Q: A tryptophan in a loop marks this site on a bacterial thiol-disulfide isomerase, or thioredoxin. How should I judge swaps in an 82-residue minibinder that lies against it?

The target is: MKKITLILVSFLFFACKAQEKTAFSKEVLAAPMVSLSGDDLTFQQLIDNQQGKITVIEVWASWCSDCIKGLPKLKKLQEKHPNANYVFISLDKNQTDWKKGINRFSIKGDHYYVEGGWKSIFAKNIDLDWIPRYIVIDETGKVLIYRAIEADDSRITNVLEN

The starting binder is: SIKEDFDFLREVARQIGRKYKKQEVMSQVEIIADEEEKKESLEGFMEELEKFLEEQKEEYEEEFLKKTYEVFKEAYEEILAQ

Predicted complex (target, then binder):
């Protein structure tokens, strides 16, 4: 990686890190979603349905190999902290692939779909550049962790243990 | 080593995916890298990459696909120069 890294650094490695946030914008809260039963709702309504528990949100897709490789860590988190809510928001290109992915990988939790994937109102307004992406909200819907990449991130486990 | 070379190519794919918000197509490039690593073939990777990117012209902008190939060609040439 020595000399190759130097040539590509100016080209690839100057990615801007997203600032940590403690609240979602109005645009994000108004973002349309579809539940597994086919009901239309907003992200705000999704959050309101989670009140009373800490909620771990994963943004994923069935085509996402990193998401699938990360499932063992997520399942361990769910086993250790069964009293939290687990919400999955899919960027799949269509609902057929989304539903097949849930079944194929046996992903337990509350599942939602956003139309338009990366171009959805939701995805465009959460500073998203890669999935899986974890967001943790408290019992009232306030953001505790804006950006995590792995289910075993110590910030996630610390919040769930306290 | 062959592993290090393919780890670098996968990282190039990930950085392109992050920069252009095209993780889905770049994840398929990582799969190509996984398969060509089994064959220990850097040249095979470049051949399959070019073929794959040509197949993507219906879904992705030609400028993005050409830029992607150019970045990988440069990375490949740097590996060979070592």
């Amino acid at each position: 990686m020595k000399k190759i890294t130097l040539i590509l650094v100016s080209f690839l490695f100057f990615a801007c890190k997203a600032q940590e946030k403690t609240a979602f914008s109005k645009e994000v809260l108004a973002a349309p979603m579809v539940s597994l039963s086919g009901d239309d709702l907003t992200f705000q309504q999704l959050i309101d349905n989670q009140q009373g528990k800490i909620t771990v949100i994963e943004v994923w897709a069935s085509w996402c190999s990193d998401c699938i490789k990360g499932l063992p860590k997520l399942k361990k988190l769910q086993e250790k902290h069964p009293n939290a809510n687990y919400v999955f928001i899919s960027l799949d290109k269509n609902q057929t692939d989304w539903k097949k992915g849930i079944n194929r990988f046996s992903i337990k939790g509350d599942h939602y779909y956003v139309e338009g994937g990366w171009k959805s109102i939701f995805a465009k307004n959460i500073d998203l550049d890669w999935i899986p992406r974890y967001i943790v909200i408290d019992e009232t819907g306030k953001v505790l962790i804006y950006r995590a990449i792995e289910a075993d991130d110590s910030r996630i486990t610390n919040v769930l243990e306290n | 080593s062959i592993k290090e070379d393919f780890d670098f190519l996968r990282e190039v794919a990930r950085q392109i995916g992050r920069k252009y918000k095209k993780q889905e197509v770049m994840s398929q490039v990582e799969i190509i890298a996984d398969e060509e690593e089994k064959k220990e073939s850097l040249e095979g990777f470049m051949e399959e990459l070019e073929k794959f990117l040509e197949e993507q012209k219906e879904e992705y902008e030609e400028e993005f696909l050409k830029k992607t190939y150019e970045v990988f060609k440069e990375a490949y040439e740097e590996i060979l120069a070592q």

A: Compare each candidate with the reference, the best design so far. All structures here are computer models, and the effects on binding are predicted from them, not measured.

Q: What does S to D at position 27 do?

A: This serine in the binder's second helix has no stable partner on the target. The candidate ranks far worse, with no reliable binding pose. One possibility is that the charge approaches the target without finding compensating hydrogen bonds.

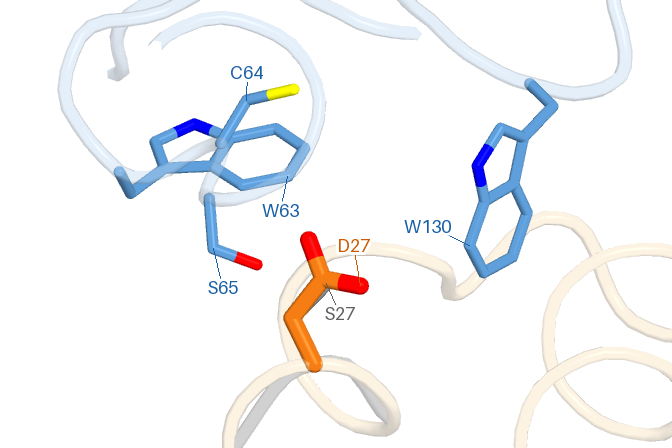
S to D at position 27, overlaid on the reference pose near target W63, C64, S65 and W130, with the old side chain gray, the new one orange and target residues blue. These views use one predicted model apiece and draw its polar contacts as dashes; only those that persist from model to model count as bonds in the text.

Q: And E to D at position 59?

A: E59, in the binder's third helix, forms a salt bridge with target K93. The ranking hardly moves. The shorter aspartate loses the bridge, which suggests that this pairing contributes little.

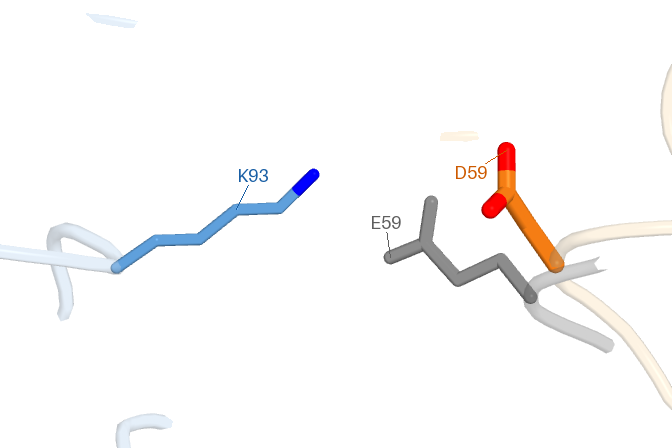
E to D at position 59, beside target K93.

Q: What about G to F at position 17?

A: This first-helix glycine grazes target D129 and W130. With phenylalanine the design ranks far worse and cannot be placed with confidence. There is probably no room for a ring so near the target loop.

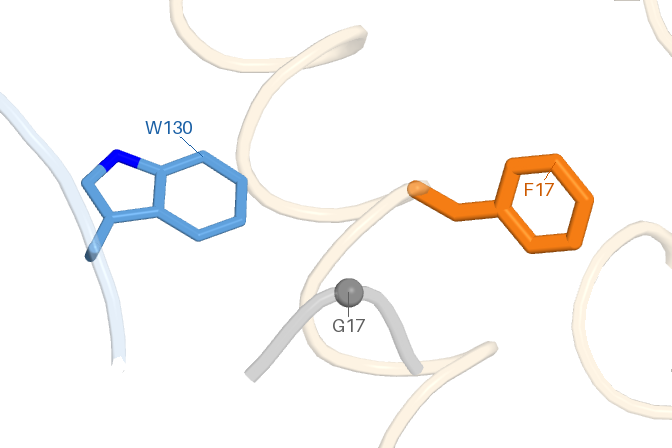
G to F at position 17, overlaid on the reference pose near target W130.

Q: How does E to L at position 24 fare?

A: The binder's E24, in the second helix, rests against target W63 and pairs with K93. Leucine ranks far worse. No dependable pose emerges, perhaps because leucine cannot supply the charge that helps orient this design.

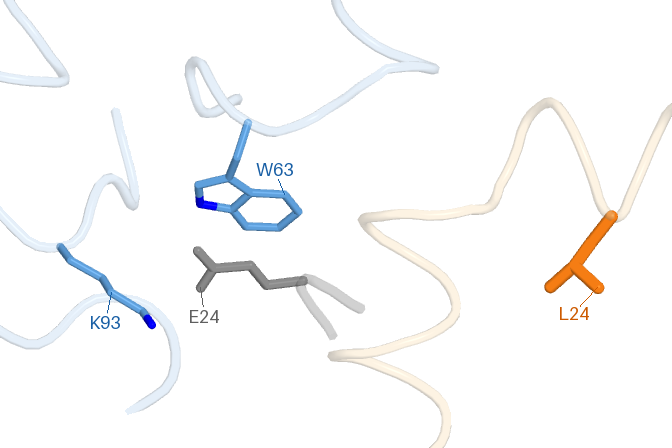
E to L at position 24, overlaid on the reference pose with target W63 and K93.

Q: What happens with F to V at position 8?

A: This first-helix ring lies against target M1, I4 and L8. The candidate ranks level with the reference. Valine keeps none of those contacts, and binder Q23 loses its packing with target I131, so the ring appears dispensable.

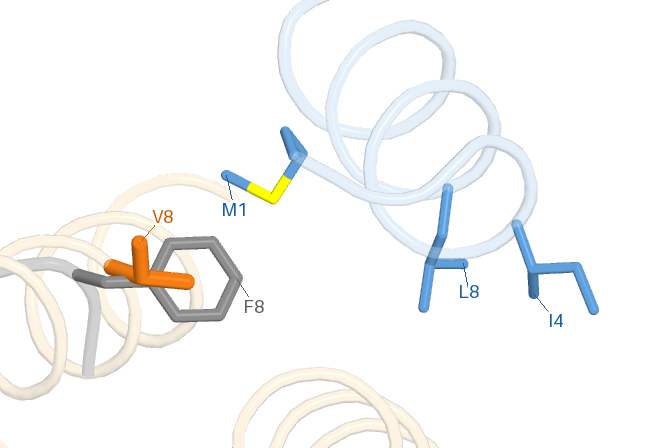
F to V at position 8, with target M1, I4 and L8.

Q: And V to Y at position 71?

A: The valine, in the binder's fourth helix, makes no lasting target contact. The ranking is essentially unchanged. Tyrosine finds no partner either, which probably explains why.

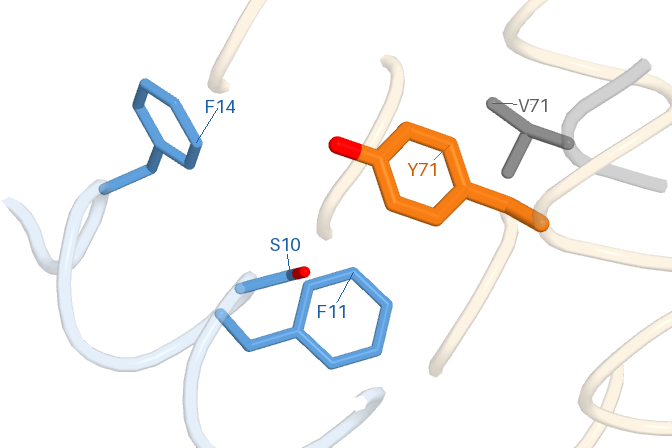
V to Y at position 71, near target S10, F11 and F14.

Q: What about E to A at position 74?

A: This fourth-helix glutamate also has no regular partner. Alanine ranks about the same and stays clear of the target, so the charge seems unnecessary.

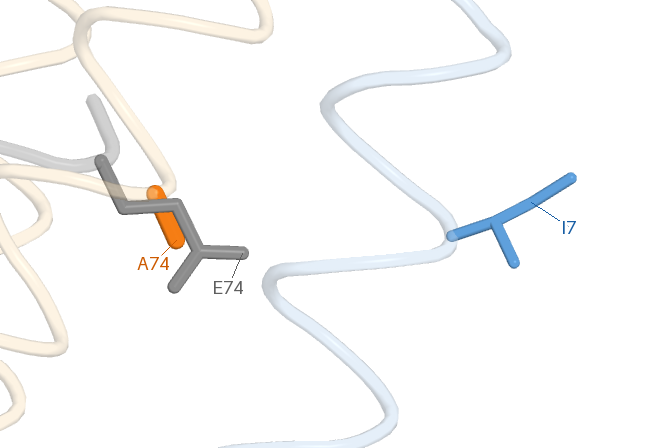
E to A at position 74, near target I7.

Q: What comes of Q to W at position 23?

A: From the second helix, binder Q23 nestles among target W63, W118, W130 and I131, hydrogen-bonding to the I131 backbone. The swap ranks far worse, leaving the pose uncertain. Tryptophan is likely too bulky for this niche and unable to reproduce the amide's bond.

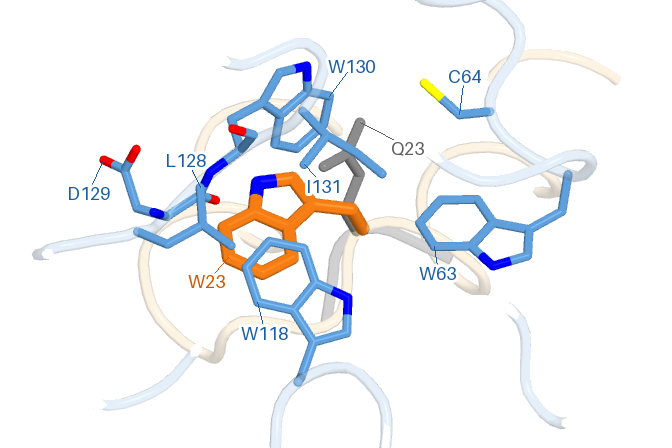
Q to W at position 23, overlaid on the reference pose among target W63, W118, W130 and I131.

Q: And E to L at position 30?

A: This second-helix glutamate just brushes target W130. The candidate ranks far better and becomes the reference. Leucine lightly touches target S65, D66 and W130, the pose shifts, and binder D34 gains a salt bridge with target K69. Removing a negative charge near target D66 may let the helix settle, since leucine itself packs little.

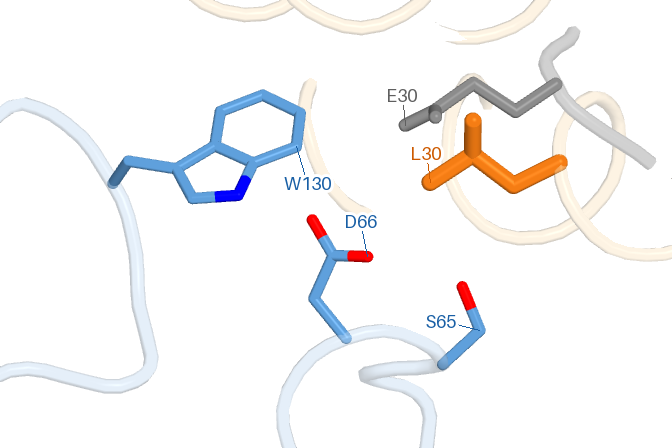
E to L at position 30, with target S65, D66 and W130.

Q: With L30 carried forward, what does R to Y at position 10 do?

A: Binder R10, in the first helix, sits near target K69, another positive charge. Tyrosine ranks worse. It has no consistent contact, and the pose shifts, bringing binder Q15, V71 and E74 against target F13, L12 and L8, respectively. These contacts do not explain the decline.

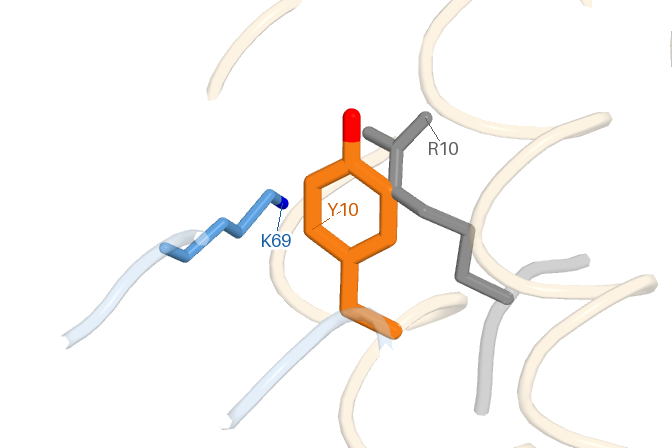
R to Y at position 10, near target K69.

Q: How about L to P at position 30?

A: The leucine skims target S65, D66 and W130. Proline ranks far worse and yields no trustworthy pose. Lacking a backbone NH, it probably distorts the binder's second helix, which leucine suits well.

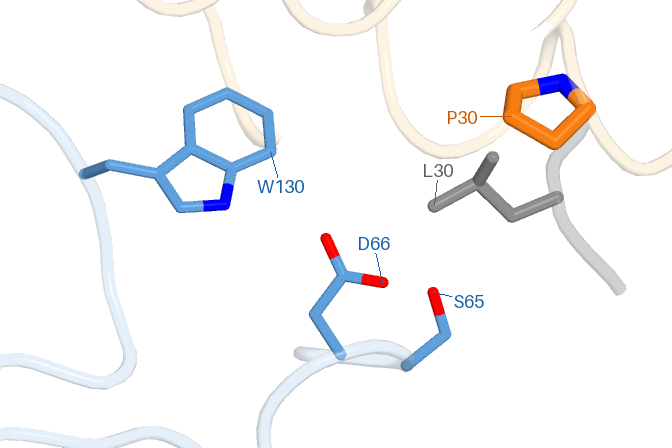
L to P at position 30, with target S65, D66 and W130.

Q: What does S to D at position 27 do in this reference?

A: The serine now lightly touches target W63, C64 and S65. This time aspartate ranks better, and it joins L30 in the new reference. It packs against those residues and hydrogen-bonds to the side chain and backbone of S65. As the pose shifts, binder F8, K21 and M26 gain packing with target L8, D129 and W130, respectively. Only L30 distinguishes this from the earlier D27 candidate, so leucine presumably positions the carboxylate to find partners, or spares it repulsion from binder E30.

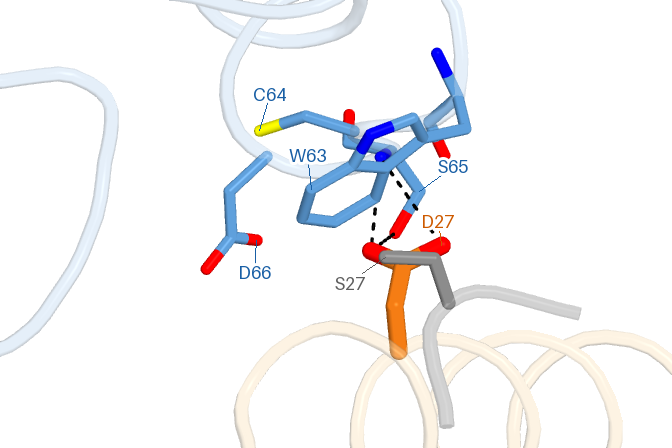
S to D at position 27, with target W63, C64, S65 and D66.

Q: And E to N at position 40?

A: This glutamate sits in a binder loop away from the target. The ranking holds steady, presumably because asparagine is equally out of reach.

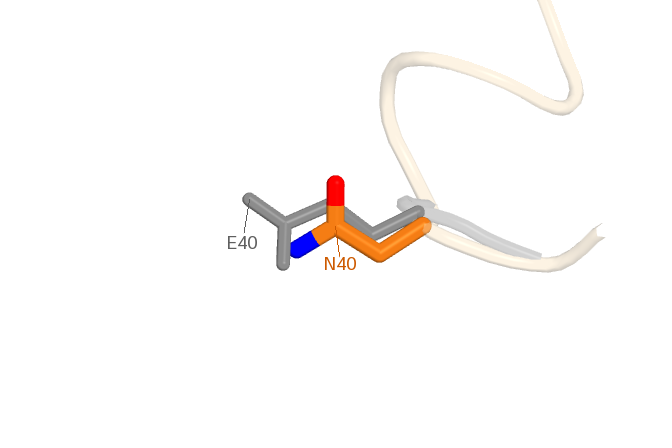
E to N at position 40, with no target residue near enough to draw.

Q: What about Q to I at position 15?

A: Binder Q15, in the first helix, leans on target L12. There is no real change in rank. Isoleucine only grazes target V9, and binder F8 leaves target I4 and L8, again suggesting that this patch matters little.

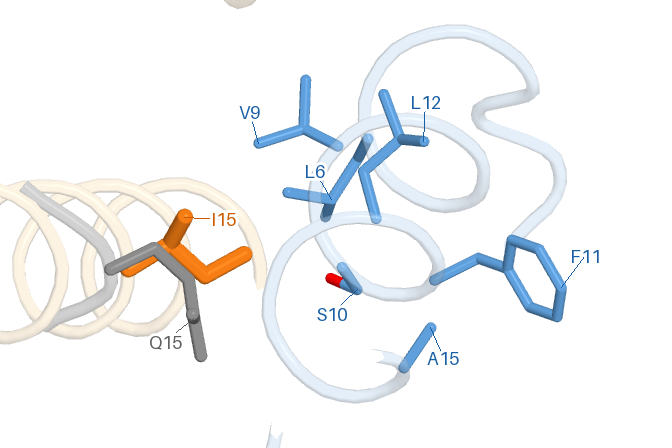
Q to I at position 15, near target V9 and L12.

Q: How does D to Q at position 34 turn out?

A: This second-helix aspartate makes the salt bridge with target K69. Glutamine ranks far worse, and no convincing pose remains. A neutral amide cannot replace the charge pairing, which likely anchors this part of the helix.

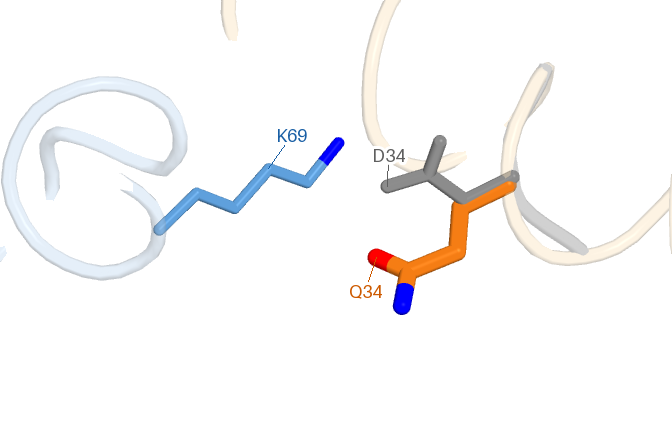
D to Q at position 34, overlaid on the reference pose beside target K69.

Q: And E to D at position 78?

A: Binder E78, in the fourth helix, lies against target I4. The two designs rank alike. Aspartate only brushes target K2, and binder F8 also loses I4, so that packing seems minor.

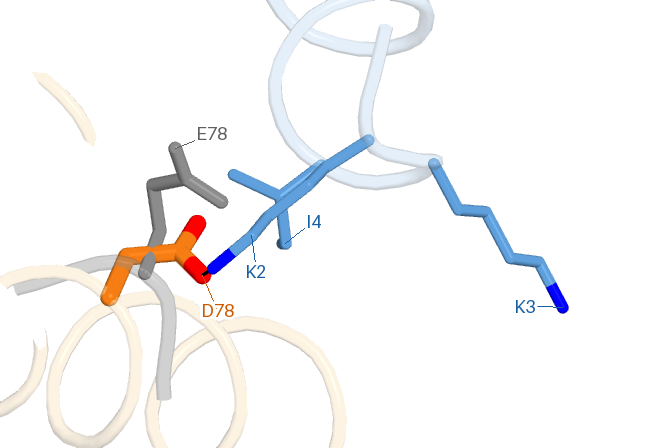
E to D at position 78, with target K2, K3 and I4.

Q: What follows from I to M at position 16?

A: This first-helix isoleucine makes glancing contact with target F11. Methionine ranks worse. It packs more fully against F11, and binder E11 meets target L8, but binder R14 comes near the like charge of target K69. That repulsion, or disturbed packing within the binder, may outweigh the added contact.

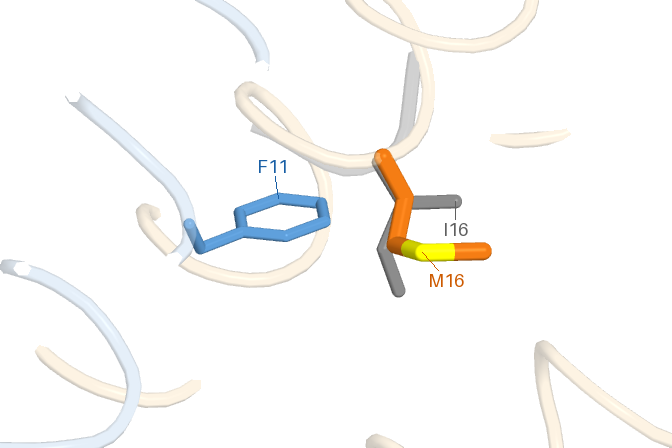
I to M at position 16, beside target F11.

Q: And Q to K at position 15?

A: The reference still has glutamine against target L12. Lysine ranks on a par with it. It skims target F11 and L12, while binder R18 loses a salt bridge with target D129 and binder R10 is no longer close to target K69. Lost attraction and eased repulsion may cancel.

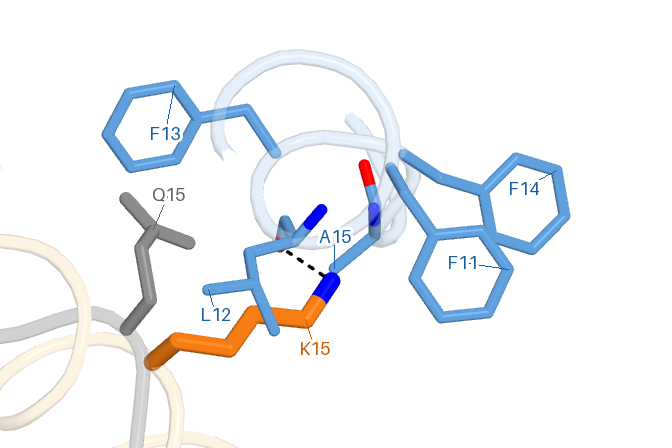
Q to K at position 15, near target F11 and L12.

Q: Which design is best overall?

A: The one combining E to L at position 30 with S to D at position 27. It ranks far better than the start, with a confidently predicted interface: SIKEDFDFLREVARQIGRKYKKQEVMDQVLIIADEEEKKESLEGFMEELEKFLEEQKEEYEEEFLKKTYEVFKEAYEEILAQ

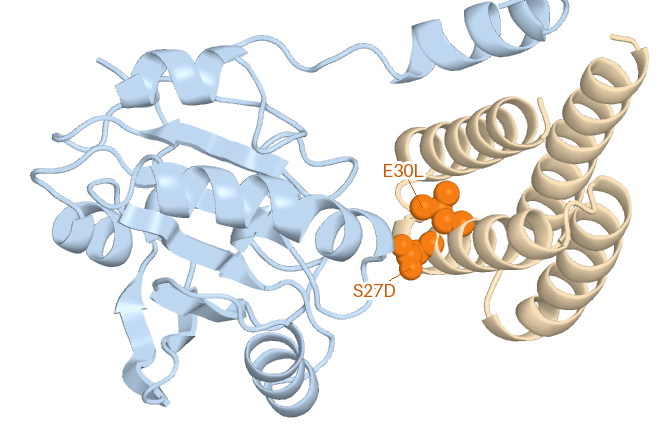
The final complex, with the target pale blue, the binder pale orange and the changed side chains, D27 and L30, as orange spheres.

Q: What does this target want from a binder?

A: The predictions favor a second helix fitted against target W63 and W130. On that helix, they favor a glutamine at 23 that bonds to the target's I131 backbone, glutamate over leucine at 24, an uncharged, helix-friendly leucine at 30, and an acid at 34 facing target K69. Aspartate at 27, bonding to target S65, is favored with L30 present and strongly disfavored with E30.

From the first helix, binder R14 and R18 lie against target W130 and pair with D66 and D129, though no swap tests them directly. Binder positions 8, 15, 40, 59, 71, 74 and 78 tolerate the swaps tried. The predictions disfavor bulky rings at binder positions 17 and 23, proline at 30, losing the charge at 34 and, less sharply, tyrosine at 10 or methionine at 16.